# Reading a nanobody interface on a VRR-NUC domain protein

How does a small binding domain hold a surface that is greasy in one place and positively charged in another? That is the problem posed by this site on the VRR-NUC domain-containing protein from Dyadobacter, whose family is related to nucleases. The binder is a nanobody, a single antibody domain that makes contact mostly through three loops, CDR1, CDR2 and CDR3. Every structure and every binding effect described here is a computed estimate, and none has been tested in the laboratory.

Target sequence: MRRAAKADDNQPVIVKSFRQLGWTVAHTHMIGRGFPDIIASKHLPSGYRFTVVIEIKDGEKAKSAQALTPDEVVWKDAWQGEYKIINSIEAVAEYHNWVVREFG

Starting nanobody: QVQLQESGGGLVQAGGSLRLSCAASGRIRRIYNAGWFRQAPGKEREFVAAVIFIIDSTYYADSVKGRFTISRDNAKNTVFLQMNSLKPEDTAVYYCAGYIEPEDSEDGDQTLYWGKGTQVTVSS

The predicted pose of the binder on its target:
């Protein structure tokens, strides 16, 4: 039973929220060395296949605990594609709506 | 049940080559990514290479770029690691790992699976 665990780990909830909005999600955290936590992709109504790498942080934690690590900063700065930091279910919904509006 | 099985390890002289294979078996709906990790005695397990299936992209640790190549055979659910220009510091147990969605899971659920590892020994 994981009721107490919602404060411990928000990644499963974030991933499920993306999937419920129609995104395909690949977990990539195991790569390490600043690599983002997941990659999400969605086939938009426009026909465009939108892909974004996502770093997941816990919005319930202090802002310092949500900061990118040095390895994550290096990785992010070298990446030329879509990159997003997501820290809550609300942020998932906001980002989804933005993507659909801007690229859909 | 889903299982990963490595093969192709062994003893090789410095400068030589080996090809590792990782076969995924069981009732698999989708493989999201797969990769190779290695662990030398007394060291932490470290990332070597990965292929991310949904974007068809590969990634490598700096220490192996240009020498190692990851590839896959989707028809056989198999991932390969071609290791060229091997050095003594490449000596390690090499593990296959991947995020795989079993057929009997919820749609989109994926679990990290690990193989048992295969020994690679590079002599000077």
């Amino acid at each position: 039973m994981r009721r107490a665990a919602k404060a411990d780990d928000n990644q499963p909830v974030i991933v499920k929220s993306f999937r419920q909005l129609g995104w395909t999600v690949a977990h990539t955290h195991m790569i390490g060395r600043g690599f983002p936590d997941i990659i999400a992709s969605k086939h938009l109504p426009s026909g465009y296949r939108f892909t974004v790498v996502i770093e997941i942080k816990d919005g319930e934690k202090a802002k310092s605990a949500q900061a990118l690590t040095p390895d994550e900063v290096v990785w992010k700065d070298a990446w030329q594609g879509e990159y997003k930091i997501i820290n809550s279910i609300e942020a998932v919904a906001e980002y989804h709506n933005w993507v659909v509006r801007e690229f859909g | 049940q889903v299982q990963l099985q490595e093969s192709g390890g062994g003893l090789v002289q410095a400068g030589g080559s080996l090809r590792l294979s990782c076969a995924a078996s069981g009732r698999i709906r989708r493989i999201y990514n797969a990769g190779w990790f290695r662990q030398a005695p007394g060291k932490e397990r470290e990332f070597v290479a990965a292929v991310i299936f949904i974007i068809d992209s590969t990634y490598y640790a700096d220490s192996v770029k240009g020498r190692f190549t990851i590839s896959r055979d989707n028809a056989k659910n198999t991932v390969f690691l071609q290791m060229n220009s091997l050095k003594p510091e490449d000596t390690a147990v090499y593990y296959c790992a991947g995020y795989i969605e079993p057929e009997d899971s919820e749609d989109g659920d994926q679990t990290l699976y690990w193989g048992k590892g295969t020994q690679v020994t590079v002599s000077s």

Residues are numbered sequentially along each chain, not by an antibody scheme.

The target offers a strand running through Thr24, Val25, Ala26 and His27, with Ile39 and Ser41 on strands nearby. A helix contributes Met30 and Ile31, and Phe35 sits in a loop. These are mostly nonpolar surfaces, but Arg19 and Arg33 add positive charge. In the starting model, the nanobody's CDR2 isoleucines cover the strands, its Tyr59 meets Phe35, and its Asp62 and Asp109 form salt bridges with Arg33 and Arg19 respectively.

Each round below changes the template, meaning the best design so far. Try to predict each answer before reading it.

## The strands and Arg19

Q: Round 1 puts phenylalanine in place of Ile54 in CDR2 and glutamate in place of Tyr99 in CDR3. Ile54 packs against the target's Thr24, Ala26 and Ile39; Tyr99 rests on the target's His27 and Met30. What happens to predicted binding?

A: It becomes far weaker, and the template stays as it is. The model gives no reliable placement for either new side chain. One plausible reason is that glutamate brings a charge to a spot where an aromatic ring had covered Met30, but the pair cannot be separated here.

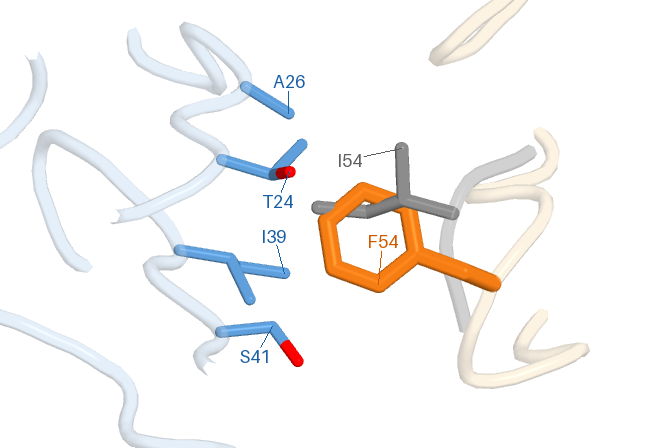
Phenylalanine in place of Ile54, with the old side chain gray, the new one orange and target residues Thr24, Ala26, Ile39 and Ser41 blue. Only one of the repeated predictions is pictured each time, with dashes for its possible hydrogen bonds; a bond that most other predictions lack is treated as absent in the text.

Q: Round 2 makes two mutations, glutamine in place of Ile52 in CDR2 and leucine in place of Gly108 in CDR3. Ile52 packs on the target's Ile39, and the backbone of Gly108 hydrogen-bonds to the target's Arg19. Does the template gain or lose?

A: Computed binding goes down sharply, so neither mutation is kept. The new contacts cannot be read with confidence. Glutamine is polar where a nonpolar side chain had met Ile39, which may contribute; the share due to leucine is unknown.

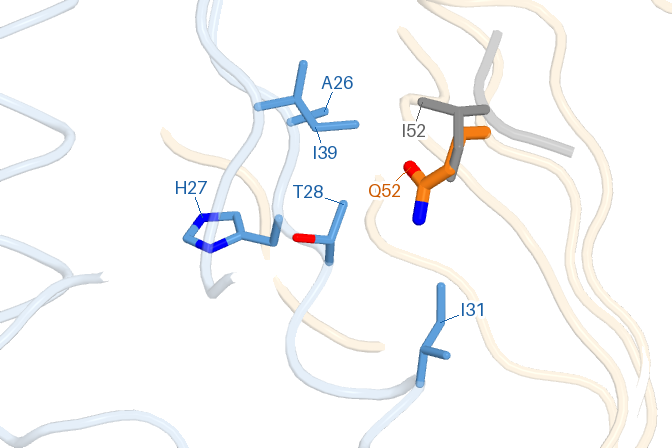
Glutamine in place of Ile52, shown with target residues Ala26, His27, Thr28, Ile31 and Ile39.

Q: In Round 3, aspartate stands in place of Pro102 and glutamate in place of Gln110, both in CDR3. Pro102 has no steady contact with the target. The side chain of Gln110 hydrogen-bonds to the backbone of the target's Val25 and His27 and also packs on His27. What does the added negative charge do?

A: Hardly anything overall: predicted binding is about the same, and the template is not replaced. Glu110 now forms a salt bridge with Arg19, hydrogen-bonds to His27 and still packs on it, while Asp102 finds no steady partner. The binder's Tyr32 gains contact with Arg19 but loses Val25. Perhaps the new charge pairing is offset by the lost contacts with Val25.

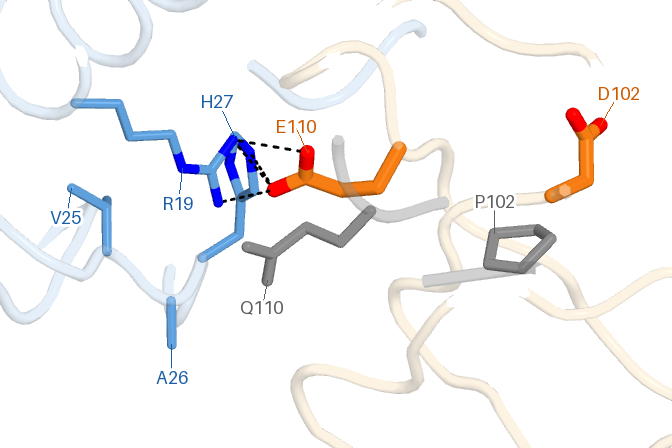
Glutamate in place of Gln110 and aspartate in place of Pro102, with target residues Arg19, Val25, Ala26 and His27.

## Beside the Met30 helix

Q: Round 4 places histidine at Asn33 in CDR1 and arginine at Gly108 in CDR3. The side chain of Asn33 hydrogen-bonds to the backbone of the target's His27, and Gly108 offers its backbone to the target's Arg19. Is this pair expected to enhance affinity?

A: No, it is expected to reduce affinity by a large margin, and the template is unchanged. Neither new side chain has a trustworthy position. Arginine at 108 would bring positive charge close to the positive Arg19, a likely source of repulsion, though histidine may share the blame.

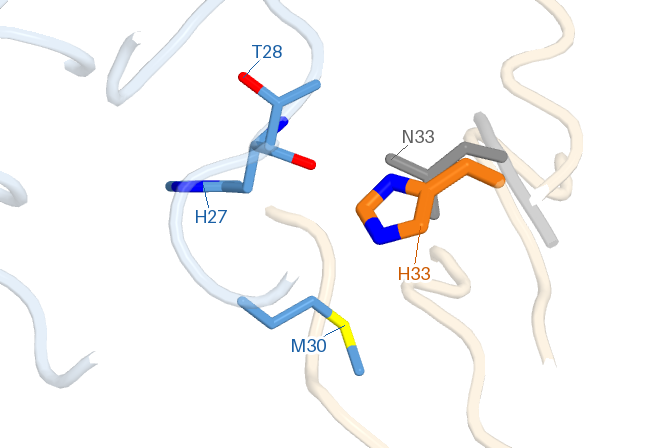
Histidine in place of Asn33, with target residues His27, Thr28 and Met30.

Q: Round 5 tries arginine in place of Asn33 and arginine in place of Ala97 in CDR3. Asn33 makes the same hydrogen bond to the His27 backbone, while Ala97 only grazes the target's Met30. Can two long, charged side chains be accommodated?

A: The model suggests not. Computed binding falls steeply, the arrangement of both arginines is uncertain, and the template stands. Large charged groups probably fit poorly beside nonpolar Met30, but the two effects remain tangled.

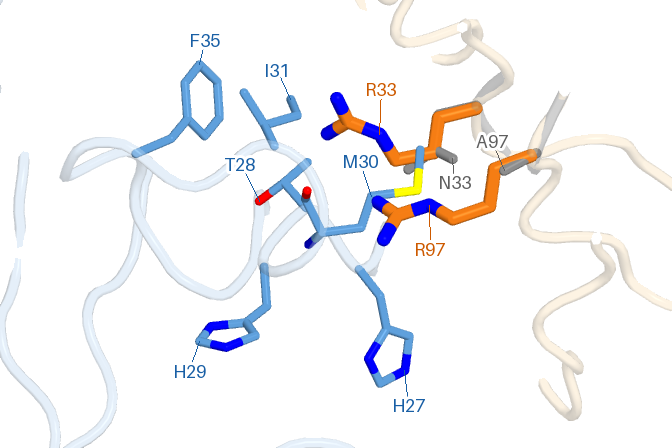
Arginine in place of Asn33 and of Ala97, laid onto the earlier design's pose, with target residues His27, Thr28, His29, Met30, Ile31 and Phe35.

Q: Round 6 sets aspartate in place of Gly35 in CDR1 and valine in place of Ala97. Both original residues are small and come only lightly into contact with the target's Met30. What should follow?

A: Predicted binding is much weaker, and the template is retained. No dependable new contacts can be described. Both mutations add bulk in a close-packed spot, and aspartate adds charge as well, so either could be responsible.

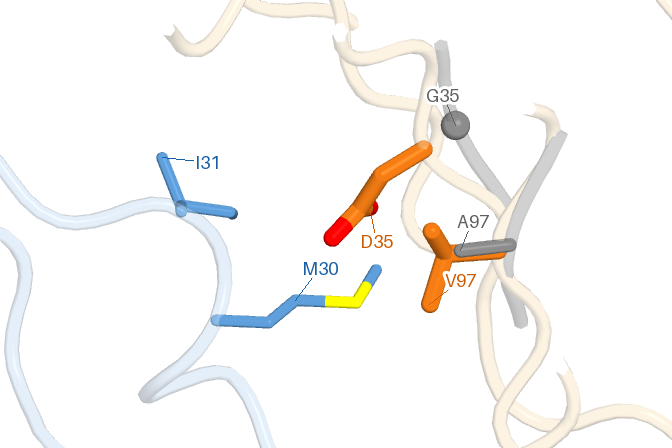
Aspartate in place of Gly35 and valine in place of Ala97, laid onto the earlier design's pose, with target residues Met30 and Ile31.

## Back across the strands to Arg19

Q: In Round 7, tyrosine takes the place of both Ile54 and Ile55 in CDR2. Ile54 covers the target's Thr24, Ala26 and Ile39, and Ile55 also packs on Ile39. Do two larger, aromatic side chains cover the strands better?

A: Not according to the model, which predicts a large loss; the template keeps both isoleucines. The placement of the tyrosines is unclear. Two bulky rings bearing polar hydroxyls may be hard to fit side by side here, but the round does not show whether one alone would be tolerated.

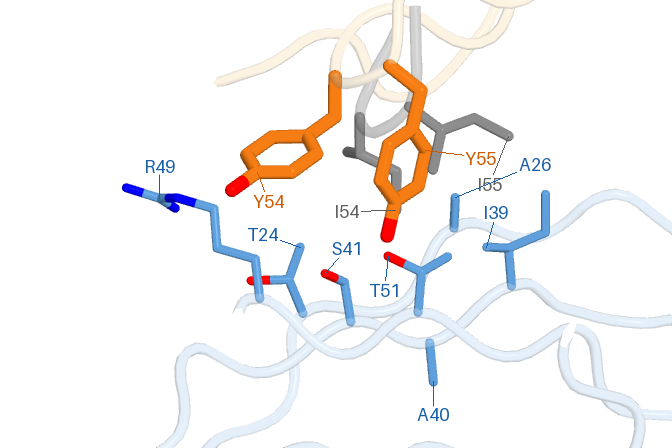
Tyrosine in place of Ile54 and of Ile55, laid onto the earlier design's pose, with target residues Thr24, Ala26, Ile39, Ala40, Ser41, Arg49 and Thr51.

Q: Round 8 replaces two CDR3 acids, with glutamine in place of Glu106 and serine in place of Asp109. Glu106 has no steady target contact, whereas Asp109 forms a salt bridge with the target's Arg19. How much does the lost charge matter?

A: Predicted binding is weaker, a plain loss though not among the steepest, and the template remains. The new side chains are not confidently placed. Serine cannot form a salt bridge with Arg19, which is a reasonable explanation, but the glutamine came along too.

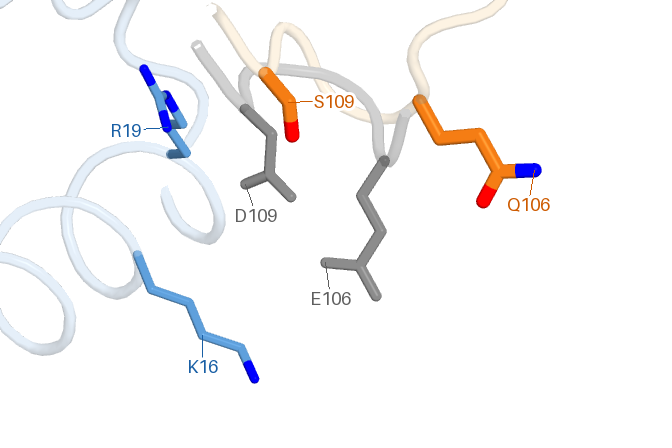
Serine in place of Asp109 and glutamine in place of Glu106, with target residues Lys16 and Arg19.

Q: Round 9 makes a single mutation, lysine in place of Gln110. The glutamine side chain hydrogen-bonds to the backbone of the target's Val25 and His27 and packs on His27. What does a positive charge do here?

A: Computed binding drops heavily, and because nothing else changed, the lysine accounts for it. The template keeps glutamine. Although the new pose is unreliable, repulsion between lysine and nearby Arg19 is a likely reason.

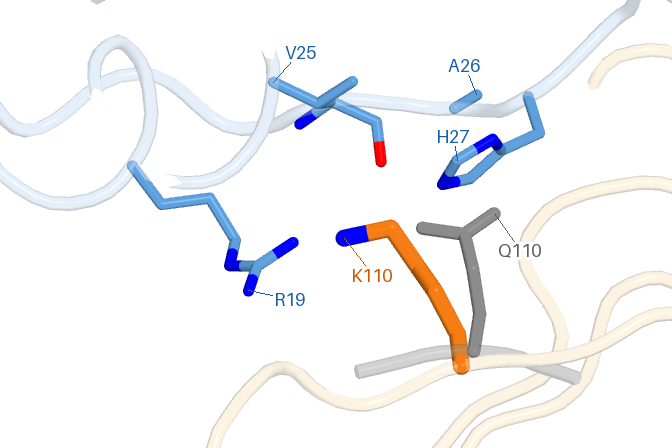
Lysine in place of Gln110, laid onto the earlier design's pose, with target residues Arg19, Val25, Ala26 and His27.

Q: Round 10 introduces aspartate in place of Pro102 and aspartate in place of Glu106. Neither original residue holds a steady contact with the target. Should such mutations matter?

A: Together they barely do: predicted binding stays about level, and the template is not updated. Neither aspartate gains a steady contact. The backbone hydrogen bond from Gly108 to the target's Arg19 disappears from the model, yet the contacts do not explain why this costs so little.

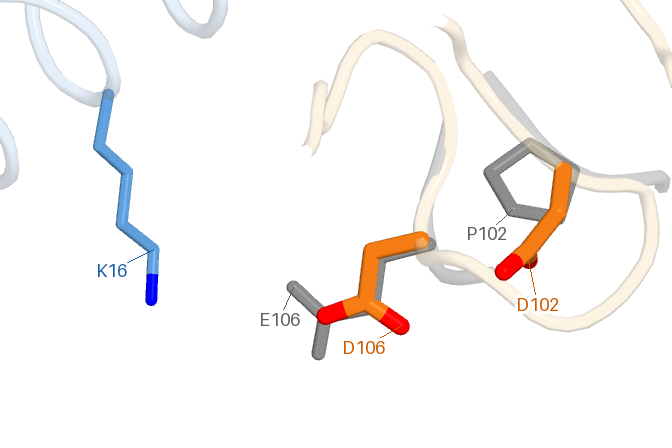
Aspartate in place of Glu106 and of Pro102, with target residue Lys16.

## Between Ile39 and the Val25 strand

Q: Round 11 combines leucine in place of Ile52 with tyrosine in place of Gln110. Ile52 packs on the target's Ile39; Gln110 bonds to the Val25 and His27 backbone and covers His27. Will two nonpolar or aromatic replacements help?

A: They are expected to reduce affinity greatly, so the template is left alone. The model cannot settle either side chain. Tyrosine is bulkier than glutamine and lacks its amide group, which may disrupt the fit at 110, but leucine's part cannot be isolated.

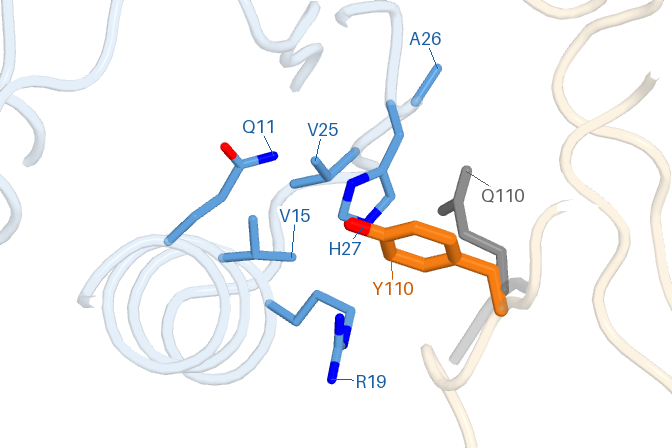
Tyrosine in place of Gln110, laid onto the earlier design's pose, with target residues Gln11, Val15, Arg19, Val25, Ala26 and His27.

Q: Round 12 puts glycine in place of Tyr32 in CDR1 and leucine in place of Asp107 in CDR3. Tyr32 packs on the target's Val25 and Ala26, and Asp107 has only slight contact with the target's Arg19. What is the effect?

A: Predicted binding becomes far weaker, and both original residues stay in the template. Glycine has no side chain with which to cover the strand, and leucine removes a negative charge near Arg19. Either change could plausibly hurt; their shares are unknown, as is the exact pose.

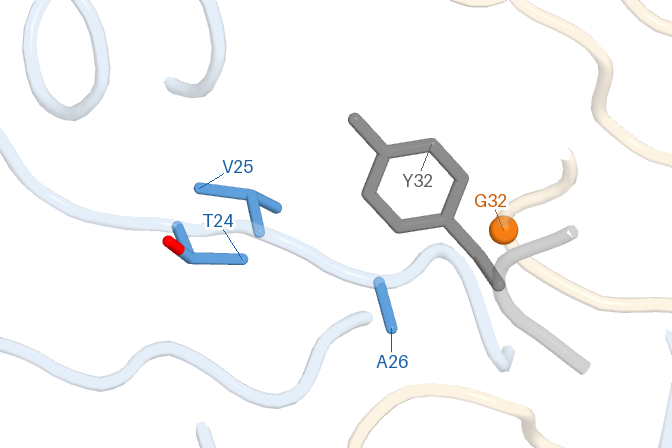
Glycine in place of Tyr32, with target residues Thr24, Val25 and Ala26.

## From the Met30 helix to Arg19

Q: Round 13 places isoleucine at Asn33 and glutamate at Asp109. Asn33 uses its side chain to hydrogen-bond to the His27 backbone, and Asp109 holds a salt bridge with the target's Arg19. Does giving up those polar contacts pay?

A: Yes, in the model: computed binding goes up, and the template now carries both Ile33 and Glu109. Ile33 packs on the target's Met30 and Ile31, while Glu109 only brushes Arg19. Elsewhere, the binder's Ile54 reaches Val25, and Tyr59 gains Ile31 and a hydrogen bond to Trp75, although Ala50 loses Ile31. A nonpolar side chain suits this part of the helix, which likely helps, but the gain belongs to the pair.

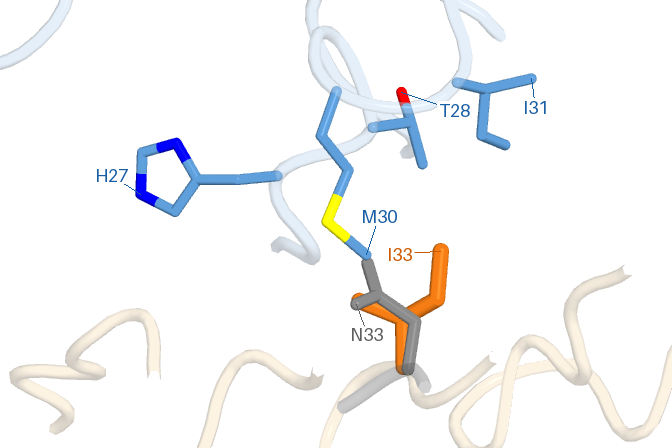
Isoleucine in place of Asn33, with target residues His27, Thr28, Met30 and Ile31.

Q: Round 14 is a lone mutation, aspartate in place of Gln110. In the current template, the glutamine side chain hydrogen-bonds to the backbone of the target's Val25 and packs on His27. Is a short acid a good exchange?

A: Predicted binding is stronger, and Asp110 joins the template. It forms a salt bridge with Arg19, the probable source of the benefit. The whole pose also shifts: the binder's Tyr32 now packs on Arg19, while Ile33 loses Ile31 and Tyr59 loses its hydrogen bond to Trp75.

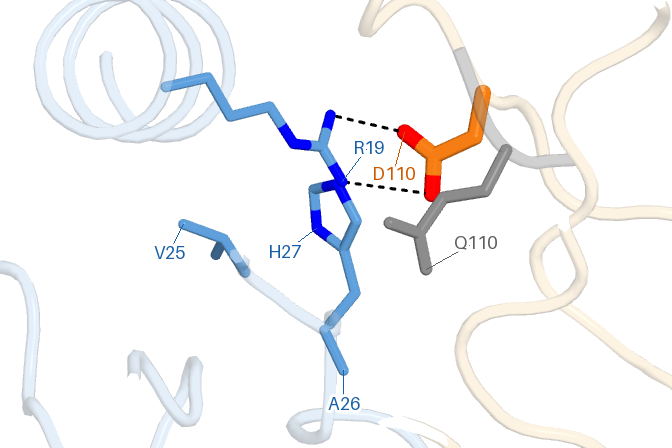
Aspartate in place of Gln110, with target residues Arg19, Val25, Ala26 and His27.

## The strand patch, Phe35 and the ends of the loops

Q: In Round 15, leucine replaces both Ile54 and Tyr59 in CDR2. Ile54 now packs on the target's Thr24, Val25 and Ala26, and Tyr59 covers Ile31 and Phe35. Is one nonpolar side chain as good as another?

A: Apparently not. Predicted binding is weaker, and the template is kept. Leu54 holds only Thr24, Leu59 holds only Phe35, and the binder's Ile55 loses Ile39. This reduced nonpolar coverage probably explains the loss, without assigning it to one leucine.

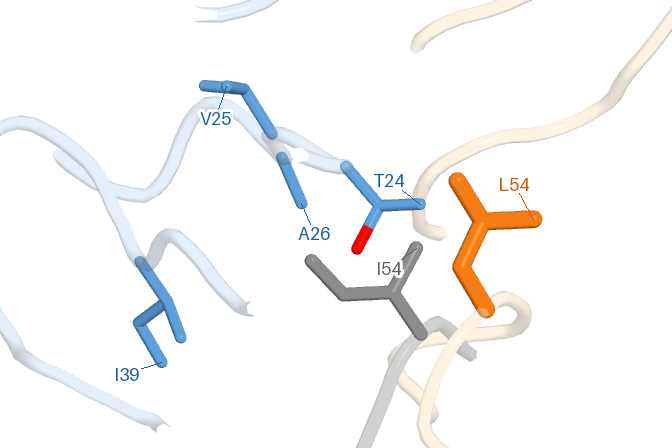
Leucine in place of Ile54, with target residues Thr24, Val25, Ala26 and Ile39.

Q: Round 16 puts phenylalanine in place of Tyr32 and returns glutamine in place of Asp110. Tyr32 packs on the target's Arg19, Val25 and Ala26, and Asp110 forms the salt bridge with Arg19. What does this reversal cost?

A: A great deal, by the model's estimate, so Tyr32 and Asp110 remain in the template. Phe32 keeps only Ala26. Gln110 returns to the Val25 backbone and His27, and the binder's Tyr59 regains its bond to Trp75. Losing the charge pairing with Arg19 likely contributes, but the effect of phenylalanine is not isolated.

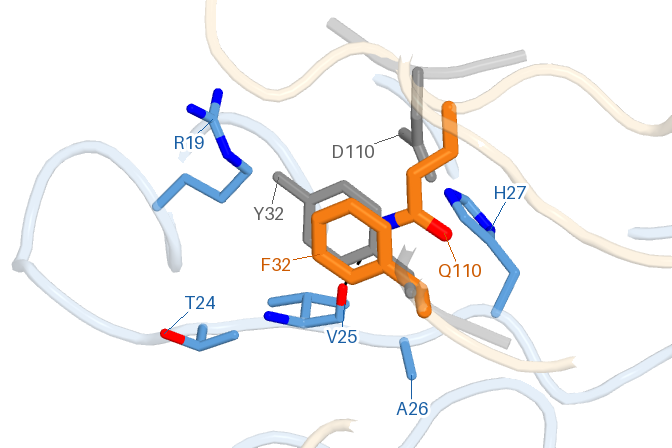
Phenylalanine in place of Tyr32 and glutamine in place of Asp110, with target residues Arg19, Thr24, Val25, Ala26 and His27.

Q: Round 17 tests leucine in place of Tyr32 and isoleucine in place of Tyr59. The first tyrosine packs on the target's Arg19, Val25 and Ala26, the second on Ile31 and Phe35. Can aliphatic side chains stand in for the rings?

A: Computed binding goes down by a large amount, and the template keeps both tyrosines. Leu32 has only faint contact with its three former partners, consistent with its smaller reach. Ile59 still packs on Ile31 and Phe35, so the contact list does not show whether it contributes to the loss.

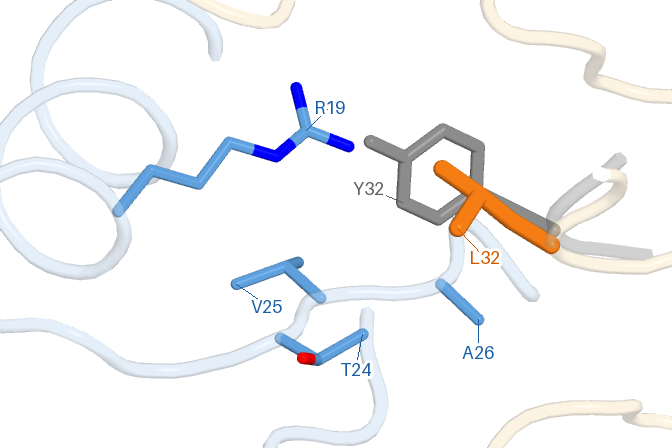
Leucine in place of Tyr32, with target residues Arg19, Thr24, Val25 and Ala26.

Q: Round 18 brings leucine in place of Ala50 and glutamate in place of Tyr59, both in CDR2. Ala50 has no steady target contact in this template, while Tyr59 packs on the target's Ile31 and Phe35. Would extra contacts be enough?

A: They are not. The pair is expected to reduce affinity strongly, and the template is unchanged, even though Leu50 gains Ile31, Glu59 keeps Ile31 and Phe35, Ile52 gains Thr28 and Tyr99 gains His29. A charged glutamate against nonpolar partners is a likely penalty that contacts alone do not reveal.

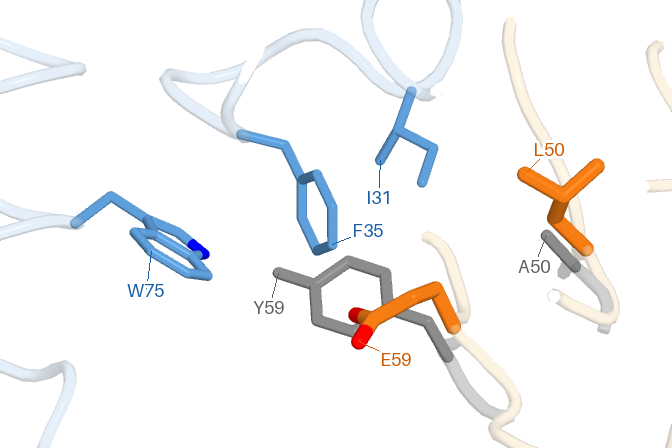
Glutamate in place of Tyr59 and leucine in place of Ala50, with target residues Ile31, Phe35 and Trp75.

Q: Round 19 puts phenylalanine in place of Ile54 and aspartate in place of Glu106. Ile54 packs on the target's Thr24, Val25 and Ala26; Glu106 makes no steady contact. What does the larger ring do in this template?

A: Predicted binding is stronger, and both mutations enter the template. Phe54 keeps all three partners and adds Ser41, while Asp106 still touches nothing steadily. The binder's Ile33 gains Ala26, and Tyr32 exchanges Val25 for Thr24. Broader coverage by the aromatic ring is the likelier reason, though the pair was not split.

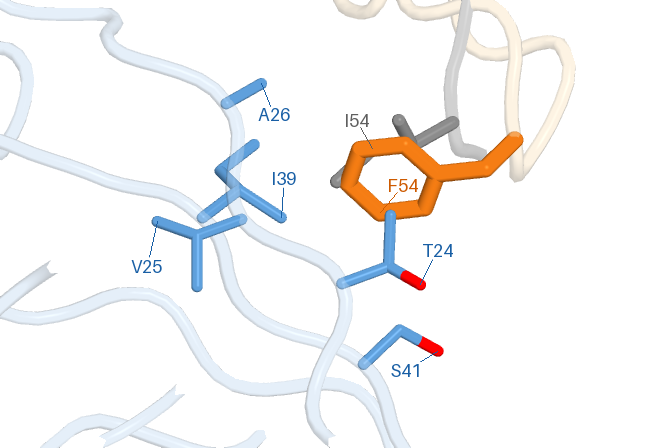
Phenylalanine in place of Ile54, with target residues Thr24, Val25, Ala26, Ile39 and Ser41.

## The finished interface

The best design is the template after Round 19. It carries Ile33, Phe54, Asp106, Glu109 and Asp110, and its predicted binding is far stronger than that of the starting nanobody.

Final nanobody: QVQLQESGGGLVQAGGSLRLSCAASGRIRRIYIAGWFRQAPGKEREFVAAVIFFIDSTYYADSVKGRFTISRDNAKNTVFLQMNSLKPEDTAVYYCAGYIEPEDSDDGEDTLYWGKGTQVTVSS

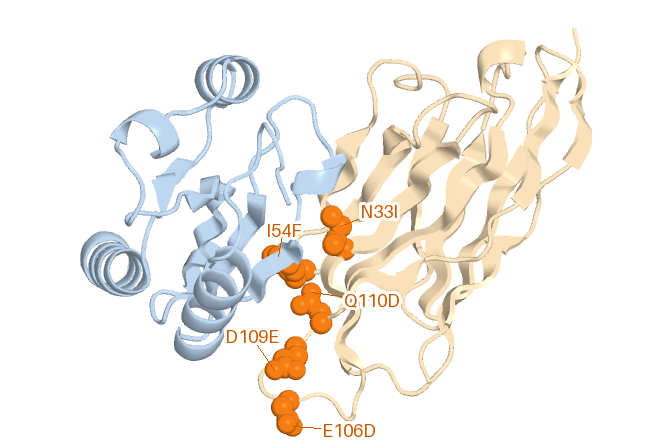
The whole final complex, with the target pale blue, the binder pale orange and the side chains that differ from the start shown as orange spheres.

## What this target wants from a binder

The predictions favor a broad nonpolar surface over the target's strands and helix, with negative charge facing Arg19. In the final model, the binder's Phe54 covers Thr24, Val25, Ala26 and Ser41, while Ile52 and Ile55 meet Ile39. Position 54 appears to want a large nonpolar side chain, but its neighbors matter: phenylalanine does well with Asp106 in the later template and poorly alongside Glu99 in the first.

Tyrosine is favored at 32 and 59, since every replacement tried there accompanies a loss, though always with a second mutation. Position 33 seems to prefer isoleucine to the polar or charged alternatives tried, again only in pairs. Small residues at 35 and 97 look prudent near Met30.

Position 110 gives the clearest lesson, because two mutations there were tested alone: aspartate helps and lysine hurts badly. A salt bridge is not a guarantee, however, since glutamate at 110 also forms one with Arg19 in Round 3 without a net gain. Asp62, never altered, pairs with Arg33 throughout.

What the predictions advise against is positive charge facing Arg19, charge pressed against the nonpolar patch, and the assumption that more contacts always mean stronger binding.